The target is the copper resistance protein CopZ from Halomonas.

Target sequence: MVSNLFTTSRRWIGGLAVALLTAGHAYAQDVQVTDARVSLLPGEQPGAGYFQLYNAGDEAVILVGAESDAFENVELHVSSDQDGMAHMHAVEQVEIAPGERFAFAPKGHHLMLIGRQAALEAGDEVDVRLEFSDEQRLSVTFDVVSPAAL

Starting binder: SYLLFYLFQQGVLTKEKIKMAIREVAKQVEGGKMKFKDAVDLLKEIIKLNNLSVSENIDFLKKVYEEDKDKFSKKYVEILEDLIKELEEIKANQ

Predicted structure:
Amino acid sequence: MVSNLFTTSRRWIGGLAVALLTAGHAYAQDVQVTDARVSLLPGEQPGAGYFQLYNAGDEAVILVGAESDAFENVELHVSSDQDGMAHMHAVEQVEIAPGERFAFAPKGHHLMLIGRQAALEAGDEVDVRLEFSDEQRLSVTFDVVSPAAL
Amino acid sequence: SYLLFYLFQQGVLTKEKIKMAIREVAKQVEGGKMKFKDAVDLLKEIIKLNNLSVSENIDFLKKVYEEDKDKFSKKYVEILEDLIKELEEIKANQ
């Protein structure tokens, strides 16, 4: 490997270009998701998705959406407590800085899982695709848990 | 409405939050957004989120019934009565 670079005796713009492509690709692969859980209310009520996201890369990543074949629609939401009342609203995006750990957790940010397409029970798994501003998608397996287990 | 979703995520629910849940469920039944049977089934699951036994929950709900029966809609009162009845059946089968 190293000897090949020296034997070509070229100082090499091609080597720099390869490094840049490699760095960009590796950066996109440095997002890690853990503790992915889905909590479902009885009946036709929306469900909630929670997870931990770690940006191990050198640049910020921007989560802009999510999809799942198990639901008609998935939205990014945040809860807040204003004037002693609970409020929830959709957010367009969540930015995660380099080296940041970001939680989607009860009473904070969550996935709103709308329009259940199949019967789901505690112990099942649901695939959710997280969507980023650079058009990359990350497929994550979420464990379905009972609301009492949160 | 997001109130039920928010309440369901609070972990252990207080008696006051259970009362809020009953009122919201009743509004959804009155508004045609939820069937009566589904409302009672939902509230049976919500009430399990407090730290009370089945007997303690029956006593609590009977007190709520006595306080509220002349203050709220007929649908609210009917839901509360059926919830109590269903908990009494659960207790009888223990």

All structures and outcomes here are predictions from a structural model, plausible but never checked by measurement.

## Variant 1: Phe5Arg, Leu49Ile

With Phe5Arg in the binder's first helix and Leu49Ile in its third, the design scores below the start. One swap trades an aromatic ring for a positive charge, and the other moves a hydrocarbon branch closer to the backbone. Neither design docks reliably, so contacts cannot explain the decline. The start remains the parent sequence.

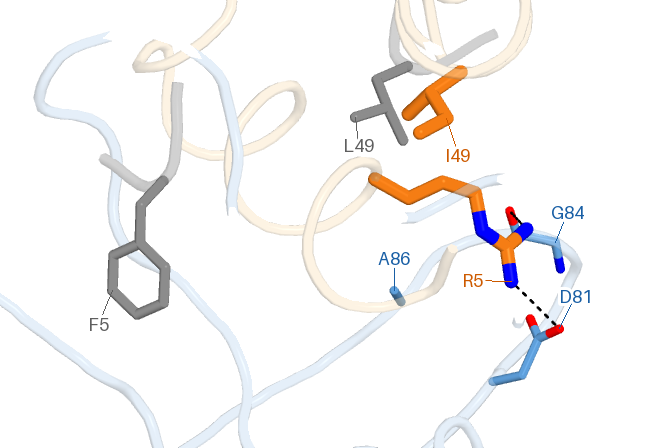
Phe5Arg and Leu49Ile near target Asp81, Gly84 and Ala86, with the old binder laid onto the new pose (old side chains gray, new ones orange, target residues blue). The close-ups each come from a single predicted structure, whose polar contacts are dashed; only those that persist from model to model count as bonds in the text.

## Variant 2: Phe8Pro

Phe8Pro, in the first helix, is computed to be favorable. The binder now takes up a credible position, with Pro8 against target Leu41 and Pro147. Proline's nonpolar ring suits these neighbors, though it also tends to bend a helix, and either property could matter. This becomes the parent sequence.

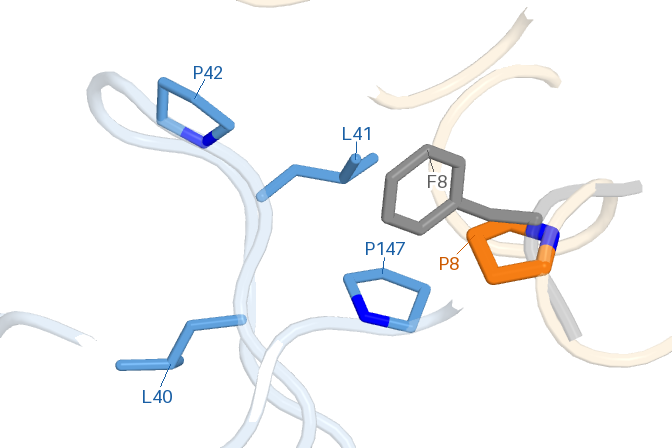
Phe8Pro with target Leu40, Leu41, Pro42 and Pro147.

## Variant 3: Tyr6Phe, Gln9Glu, Glu86Lys

Combining Tyr6Phe, Gln9Glu and Glu86Lys scores far below the parent sequence. Binder Tyr6 had rested on target Ala86, His87 and Met88, hydrogen bonding to the Met88 backbone. Gln9 only grazed the area around target Tyr50 and Lys107, while Glu86, in the fifth helix, had no consistent partner. The variant's placement is too uncertain to show which swap hurts, and none is kept.

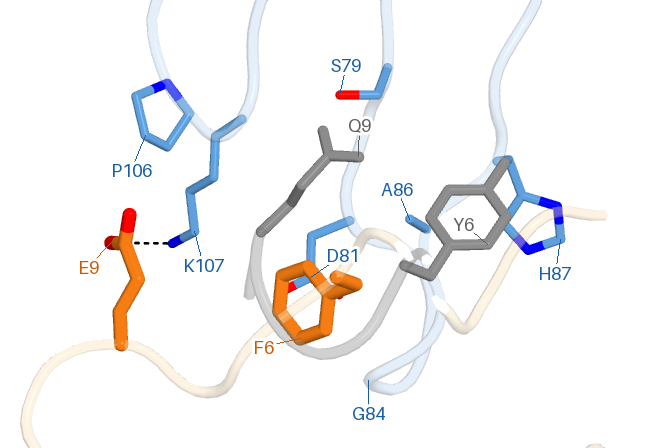
Tyr6Phe and Gln9Glu with target Ser79, Asp81, Ala86, His87, Pro106 and Lys107.

## Variant 4: Tyr6Phe, Pro8Phe, Glu86Lys

The predicted effect of Tyr6Phe, Pro8Phe and Glu86Lys is negative. The set removes the binder's Tyr6 hydroxyl and the proline that lay on target Leu41 and Pro147, and no dependable docking remains. Restoring Phe8 may simply undo the earlier gain, but the other swaps cloud that reading. The parent sequence stays.

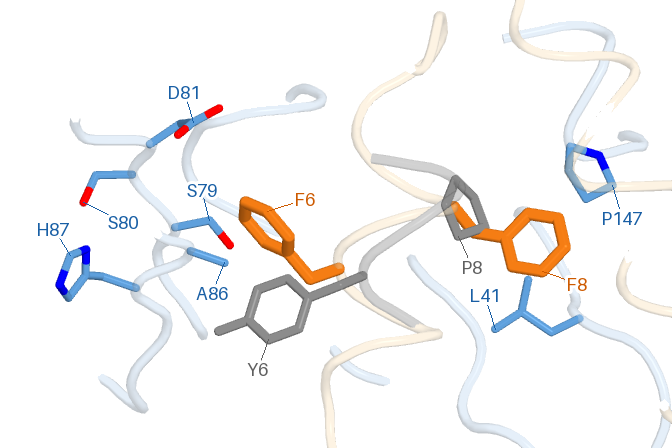
Tyr6Phe and Pro8Phe with target Leu41, Ala86, His87 and Pro147.

## Variant 5: Tyr6Phe, Gln9Glu

Tyr6Phe with Gln9Glu is far inferior by the score. The model again cannot place the binder, so Glu86Lys is not needed for the collapse seen in variant 3. Losing the hydrogen bond to target Met88 while adding a charge at the interface may be too much for this parent sequence. The pair is dropped.

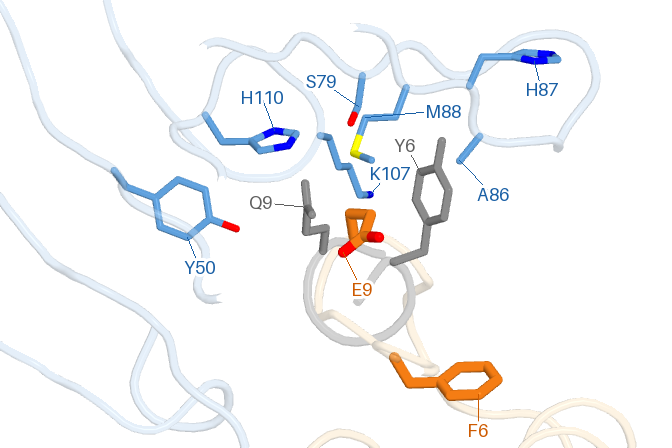
Tyr6Phe and Gln9Glu, laid onto the earlier design's pose, with target Tyr50, Ala86, His87, Met88 and Lys107.

## Variant 6: Tyr6Phe, Leu42Phe

Pairing Tyr6Phe with Leu42Phe, in the third helix, scores above the parent sequence. Binder Phe6 still covers target Ala86, His87 and Met88, so the ring can hold this spot without the hydroxyl. Where binder Leu42 touched target Leu41 and Gln45, Phe42 meets Leu41 and Pro42, a good nonpolar match for a broad ring.

The binder also shifts. Its Gln9 now hydrogen bonds to target Tyr50 and leans on Pro106, while its Phe5 takes up a contact with target Leu41 as Pro8 loses one. Phe42 may drive the gain, but it is not tested alone. Both swaps carry forward.

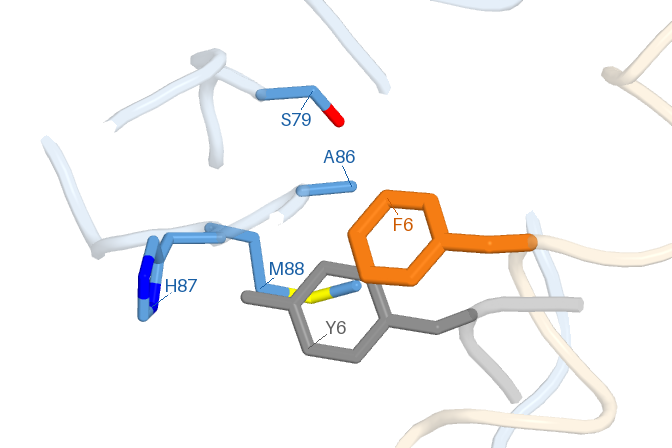
Tyr6Phe with target Ser79, Ala86, His87 and Met88.

## Variant 7: Tyr2Arg, Lys33Ala

Two loop swaps, Tyr2Arg and Lys33Ala, are computed to be strongly unfavorable. Binder Tyr2 had lain against target Met88 and Met112, and Lys33 made a backbone-to-backbone hydrogen bond with target Glu44. The binder no longer settles anywhere convincing. Alanine could in principle keep a backbone bond, so replacing the ring on the methionines with a charge is the likelier cause. Neither swap is retained.

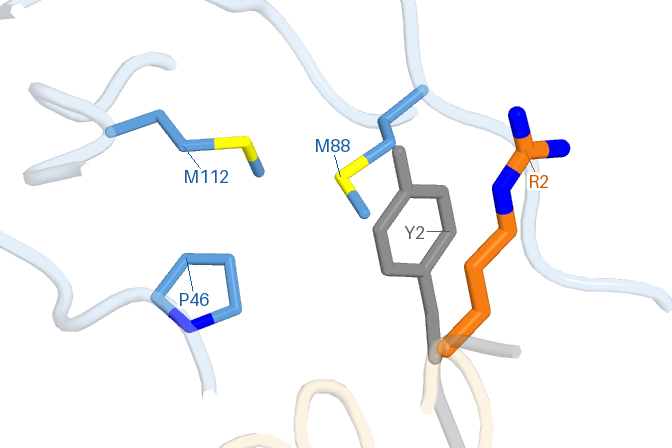
Tyr2Arg with target Pro46, Met88 and Met112.

## Variant 8: Pro8Phe, Gln9Glu, Leu43Asn

Pro8Phe, Gln9Glu and Leu43Asn together score far above the parent sequence. Binder Pro8 reached only target Pro147, whereas Phe8 spans Leu41 as well. Glu9 keeps the glutamine's hydrogen bonds to target Tyr50 and the Lys107 backbone, stays on Pro106 and adds packing against Tyr50. A carboxylate is a strong hydrogen bond acceptor, which may suit this site. Binder position 43 has no lasting target contact before or after.

Along the third helix, binder Asp38, Asp41 and Phe42 gain contacts with target Gly43, Pro42 and Gln45 respectively, though the backbone bond from binder Lys33 is lost. Phe8 and Glu9 both appeared in poorer variants, so their value seems to depend on context. All three swaps enter the parent sequence, with the credit undivided.

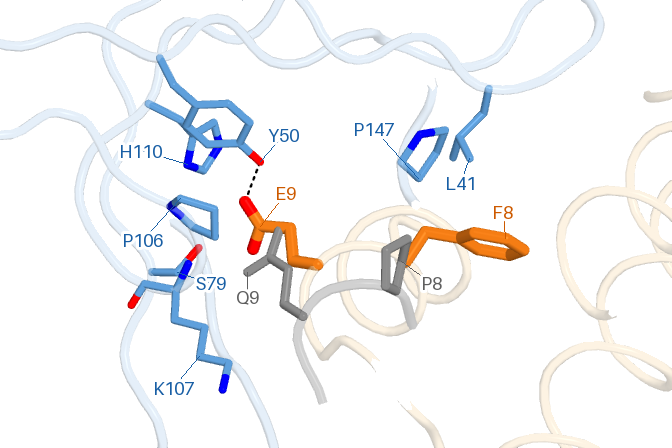
Gln9Glu and Pro8Phe with target Leu41, Tyr50, Pro106, Lys107 and Pro147.

## Variant 9: Asp41Glu, Lys48Met

For Asp41Glu and Lys48Met, both in the third helix, the predicted effect is sharply negative. Binder Asp41 had sat against target Pro42, and Lys48 just brushed target Ala148. One swap lengthens an acid and the other removes a charge, modest changes that nonetheless leave the docking unreliable. The contacts give no clear reason, and both are discarded.

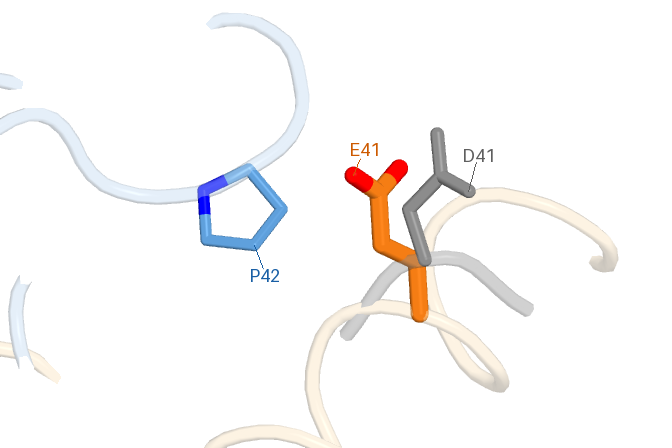
Asp41Glu with target Pro42.

## Variant 10: Met34Leu

Met34Leu, in a binder loop, scores well below the parent sequence. Methionine skimmed target Gln45, and leucine skims Pro42 and Gly43 instead. The larger change is nearby: binder Asp38, Asp41 and Phe42 lose the contacts gained in variant 8, while Leu49 picks up target Ala148. The third helix appears less well seated in this model, and the swap is not adopted.

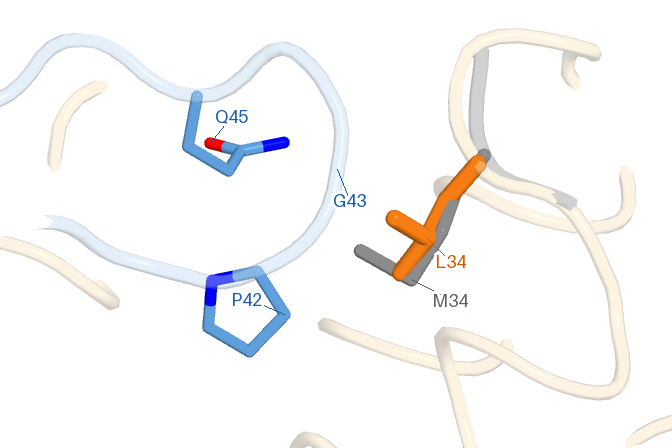
Met34Leu with target Pro42, Gly43 and Gln45.

## Variant 11: Leu4Val, Asp38Tyr

Leu4Val with Asp38Tyr comes out much inferior by the score. Binder Leu4 had only glancing contact with target Leu41 and Gln45, while Asp38 lay against target Gly43. No trustworthy arrangement survives. A bulky tyrosine may not fit so close to the target backbone, or valine may weaken the first helix. The parent sequence is unchanged.

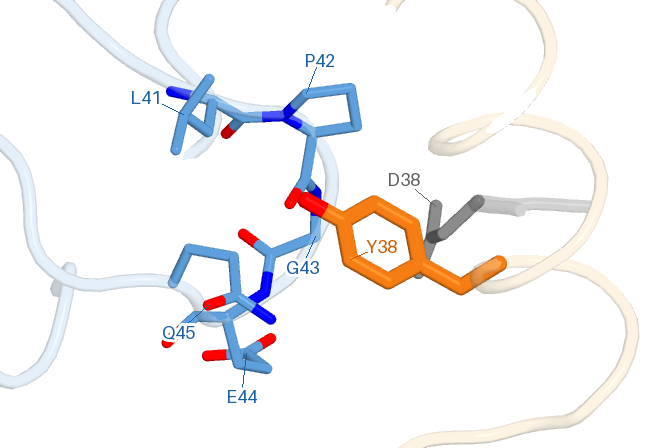
Asp38Tyr, laid onto the earlier design's pose, with target Leu41, Pro42, Gly43, Glu44 and Gln45.

## Variant 12: Phe8His, Glu9Val

Phe8His and Glu9Val are computed to be highly unfavorable. Binder His8 keeps target Leu41 and Pro147 and adds a hydrogen bond to Ser39. Val9 touches target His110 and bonds backbone to backbone with Lys107, but has no polar side chain to offer Tyr50.

The binder moves, forming a salt bridge from its Lys17 to target Asp81, while its Tyr2 leaves target Met88 and its Asp38 and Asp41 leave the target loop. The new polar contacts apparently do not repay these losses, and the variant is set aside.

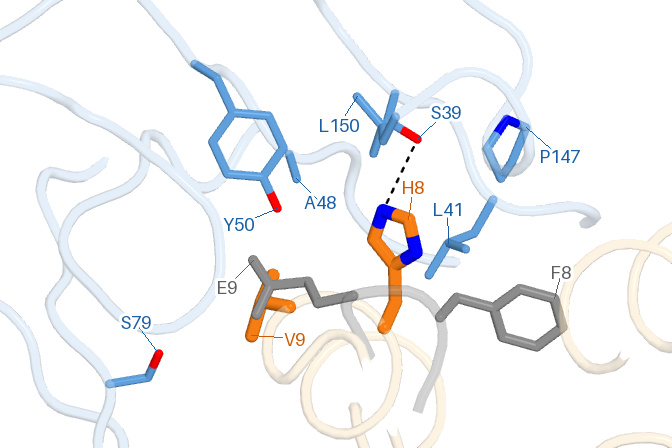
Glu9Val and Phe8His with target Ser39, Leu41, Tyr50 and Pro147.

## Variant 13: Leu87Met

Leu87Met, in the binder's fifth helix, scores about level with the parent sequence. Neither side chain engages the target consistently, and exchanging similar nonpolar residues away from the interface would be expected to do little. Leu87 stays for now.

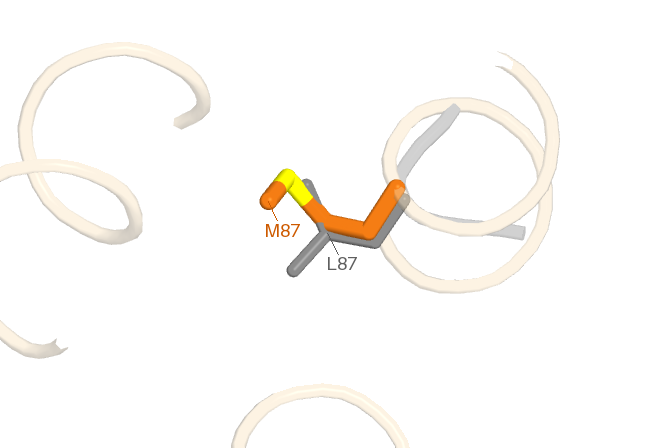
Leu87Met, with no target residue close enough to be drawn.

## Variant 14: Glu9Ile

The predicted effect of Glu9Ile is negative. Isoleucine forfeits the hydrogen bonds to target Tyr50 and the Lys107 backbone and sits only loosely among the surrounding residues. Binder Phe5 gains target Pro46 and Gly47, and Leu4 gains Gln45, while binder Asp38 leaves Gly43. As a lone swap, this is the cleanest evidence that position 9 benefits from hydrogen bonding. Glu9 remains.

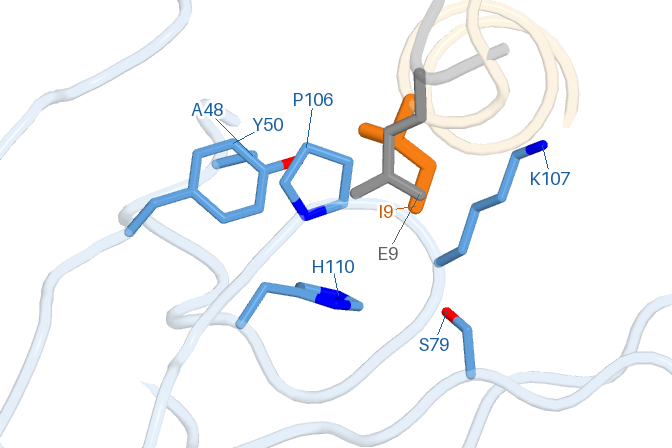
Glu9Ile with target Ala48, Tyr50, Ser79, Pro106, Lys107 and His110.

## Variant 15: Met34Leu, Leu87Met

Made together, Met34Leu and Leu87Met are superior by the score. Binder Leu34 lightly touches target Pro42 and Gly43 as well as Gln45, and Met87 stays clear of the target. This time the third helix keeps its contacts, and binder Gln10 gains one with target Lys107.

Separately, one swap was very unfavorable and the other neutral, and the contacts do not explain the reversal. It could reflect packing within the binder or variability in the prediction. Both join the parent sequence.

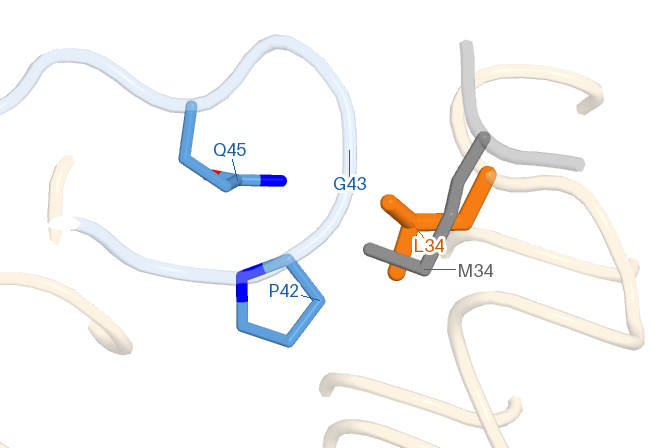
Met34Leu with target Pro42, Gly43 and Gln45.

## Variant 16: Phe6Ile, Glu9Leu

With Phe6Ile and Glu9Leu, the design scores below the parent sequence. Binder Ile6 holds target Ala86 and Met88 but misses His87, which the ring reached. Leu9 rests on target His110 in place of glutamate's hydrogen bonds, and binder Gln10 loses target Lys107. This fits the other aliphatic swaps at position 9, so the cost of Ile6 itself is unclear. Neither is kept.

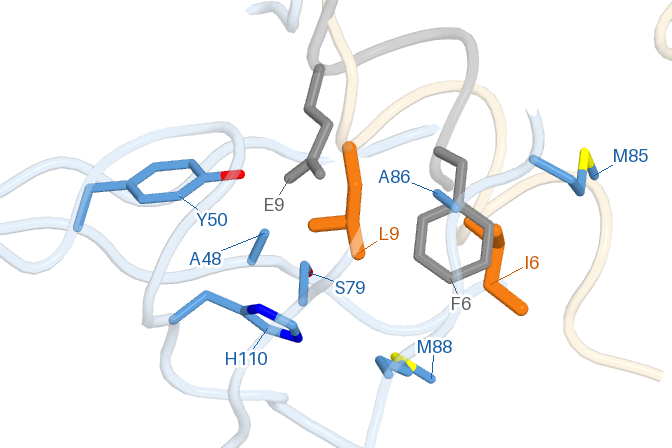
Glu9Leu and Phe6Ile with target Tyr50, Ala86, Met88 and His110.

## Variant 17: Phe5His

Phe5His is computed to be severely unfavorable. Binder Phe5 had nestled among target Ala48, Met88, His110 and Met112, and with histidine the model finds no convincing complex. The smaller, more polar ring is probably a poor match for this largely nonpolar patch. Arginine here also scored lower, though alongside another swap. Phe5 stays.

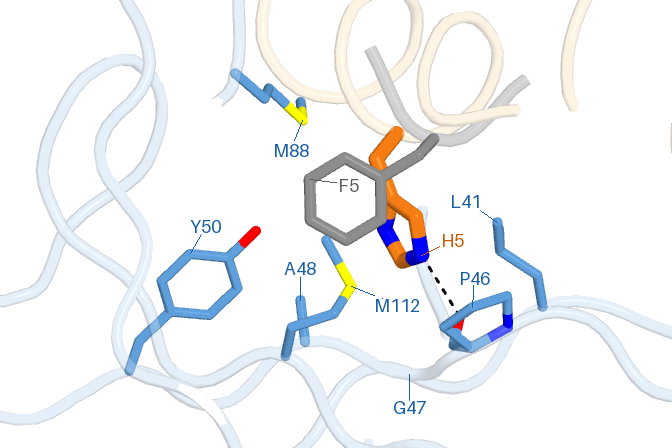
Phe5His with target Leu41, Ala48, Tyr50, Met88 and Met112.

## The resulting design

The best design is variant 15, which scores far above the start and has a confidently predicted interface. It carries Tyr6Phe, Gln9Glu, Met34Leu, Leu42Phe, Leu43Asn and Leu87Met, with position 8 back at phenylalanine.

Final binder: SYLLFFLFEQGVLTKEKIKMAIREVAKQVEGGKLKFKDAVDFNKEIIKLNNLSVSENIDFLKKVYEEDKDKFSKKYVEILEDLIKEMEEIKANQ

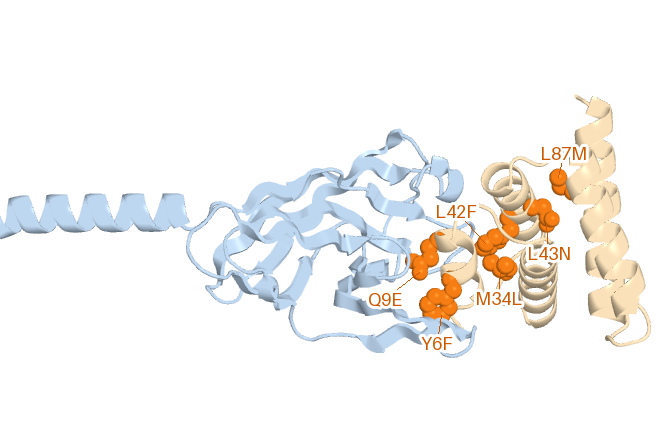
The whole final complex, with the target pale blue, the binder pale orange and side chains that differ from the start as orange spheres.

## What this target wants

The predictions favor aromatic side chains near the binder's N-terminus. Phe5, on target Ala48, Met88, His110 and Met112, has the most direct support. Around it, binder Tyr2 covers the same methionines, Phe6 lies along target Ala86 to Met88, and Phe8 bridges target Leu41 and Pro147. At binder position 9 they favor a hydrogen-bonding residue, here glutamate, for target Tyr50 and the Lys107 backbone.

The binder's third helix supplies the other main contact area. Its Phe42 lies on the target loop at Leu41, Pro42 and Gln45, flanked by the short acids Asp38 and Asp41. In the model, binder Glu45 also hydrogen bonds to target Ser146, and binder Gln28 to target Gln45.

The predictions disfavor polar or charged replacements for Phe5 and aliphatic residues at position 9. More tentatively, since those swaps came in pairs, they disfavor arginine at position 2 and larger side chains at 38 and 41. Several swaps fare differently with different partners, so each is best judged in the sequence that will carry it.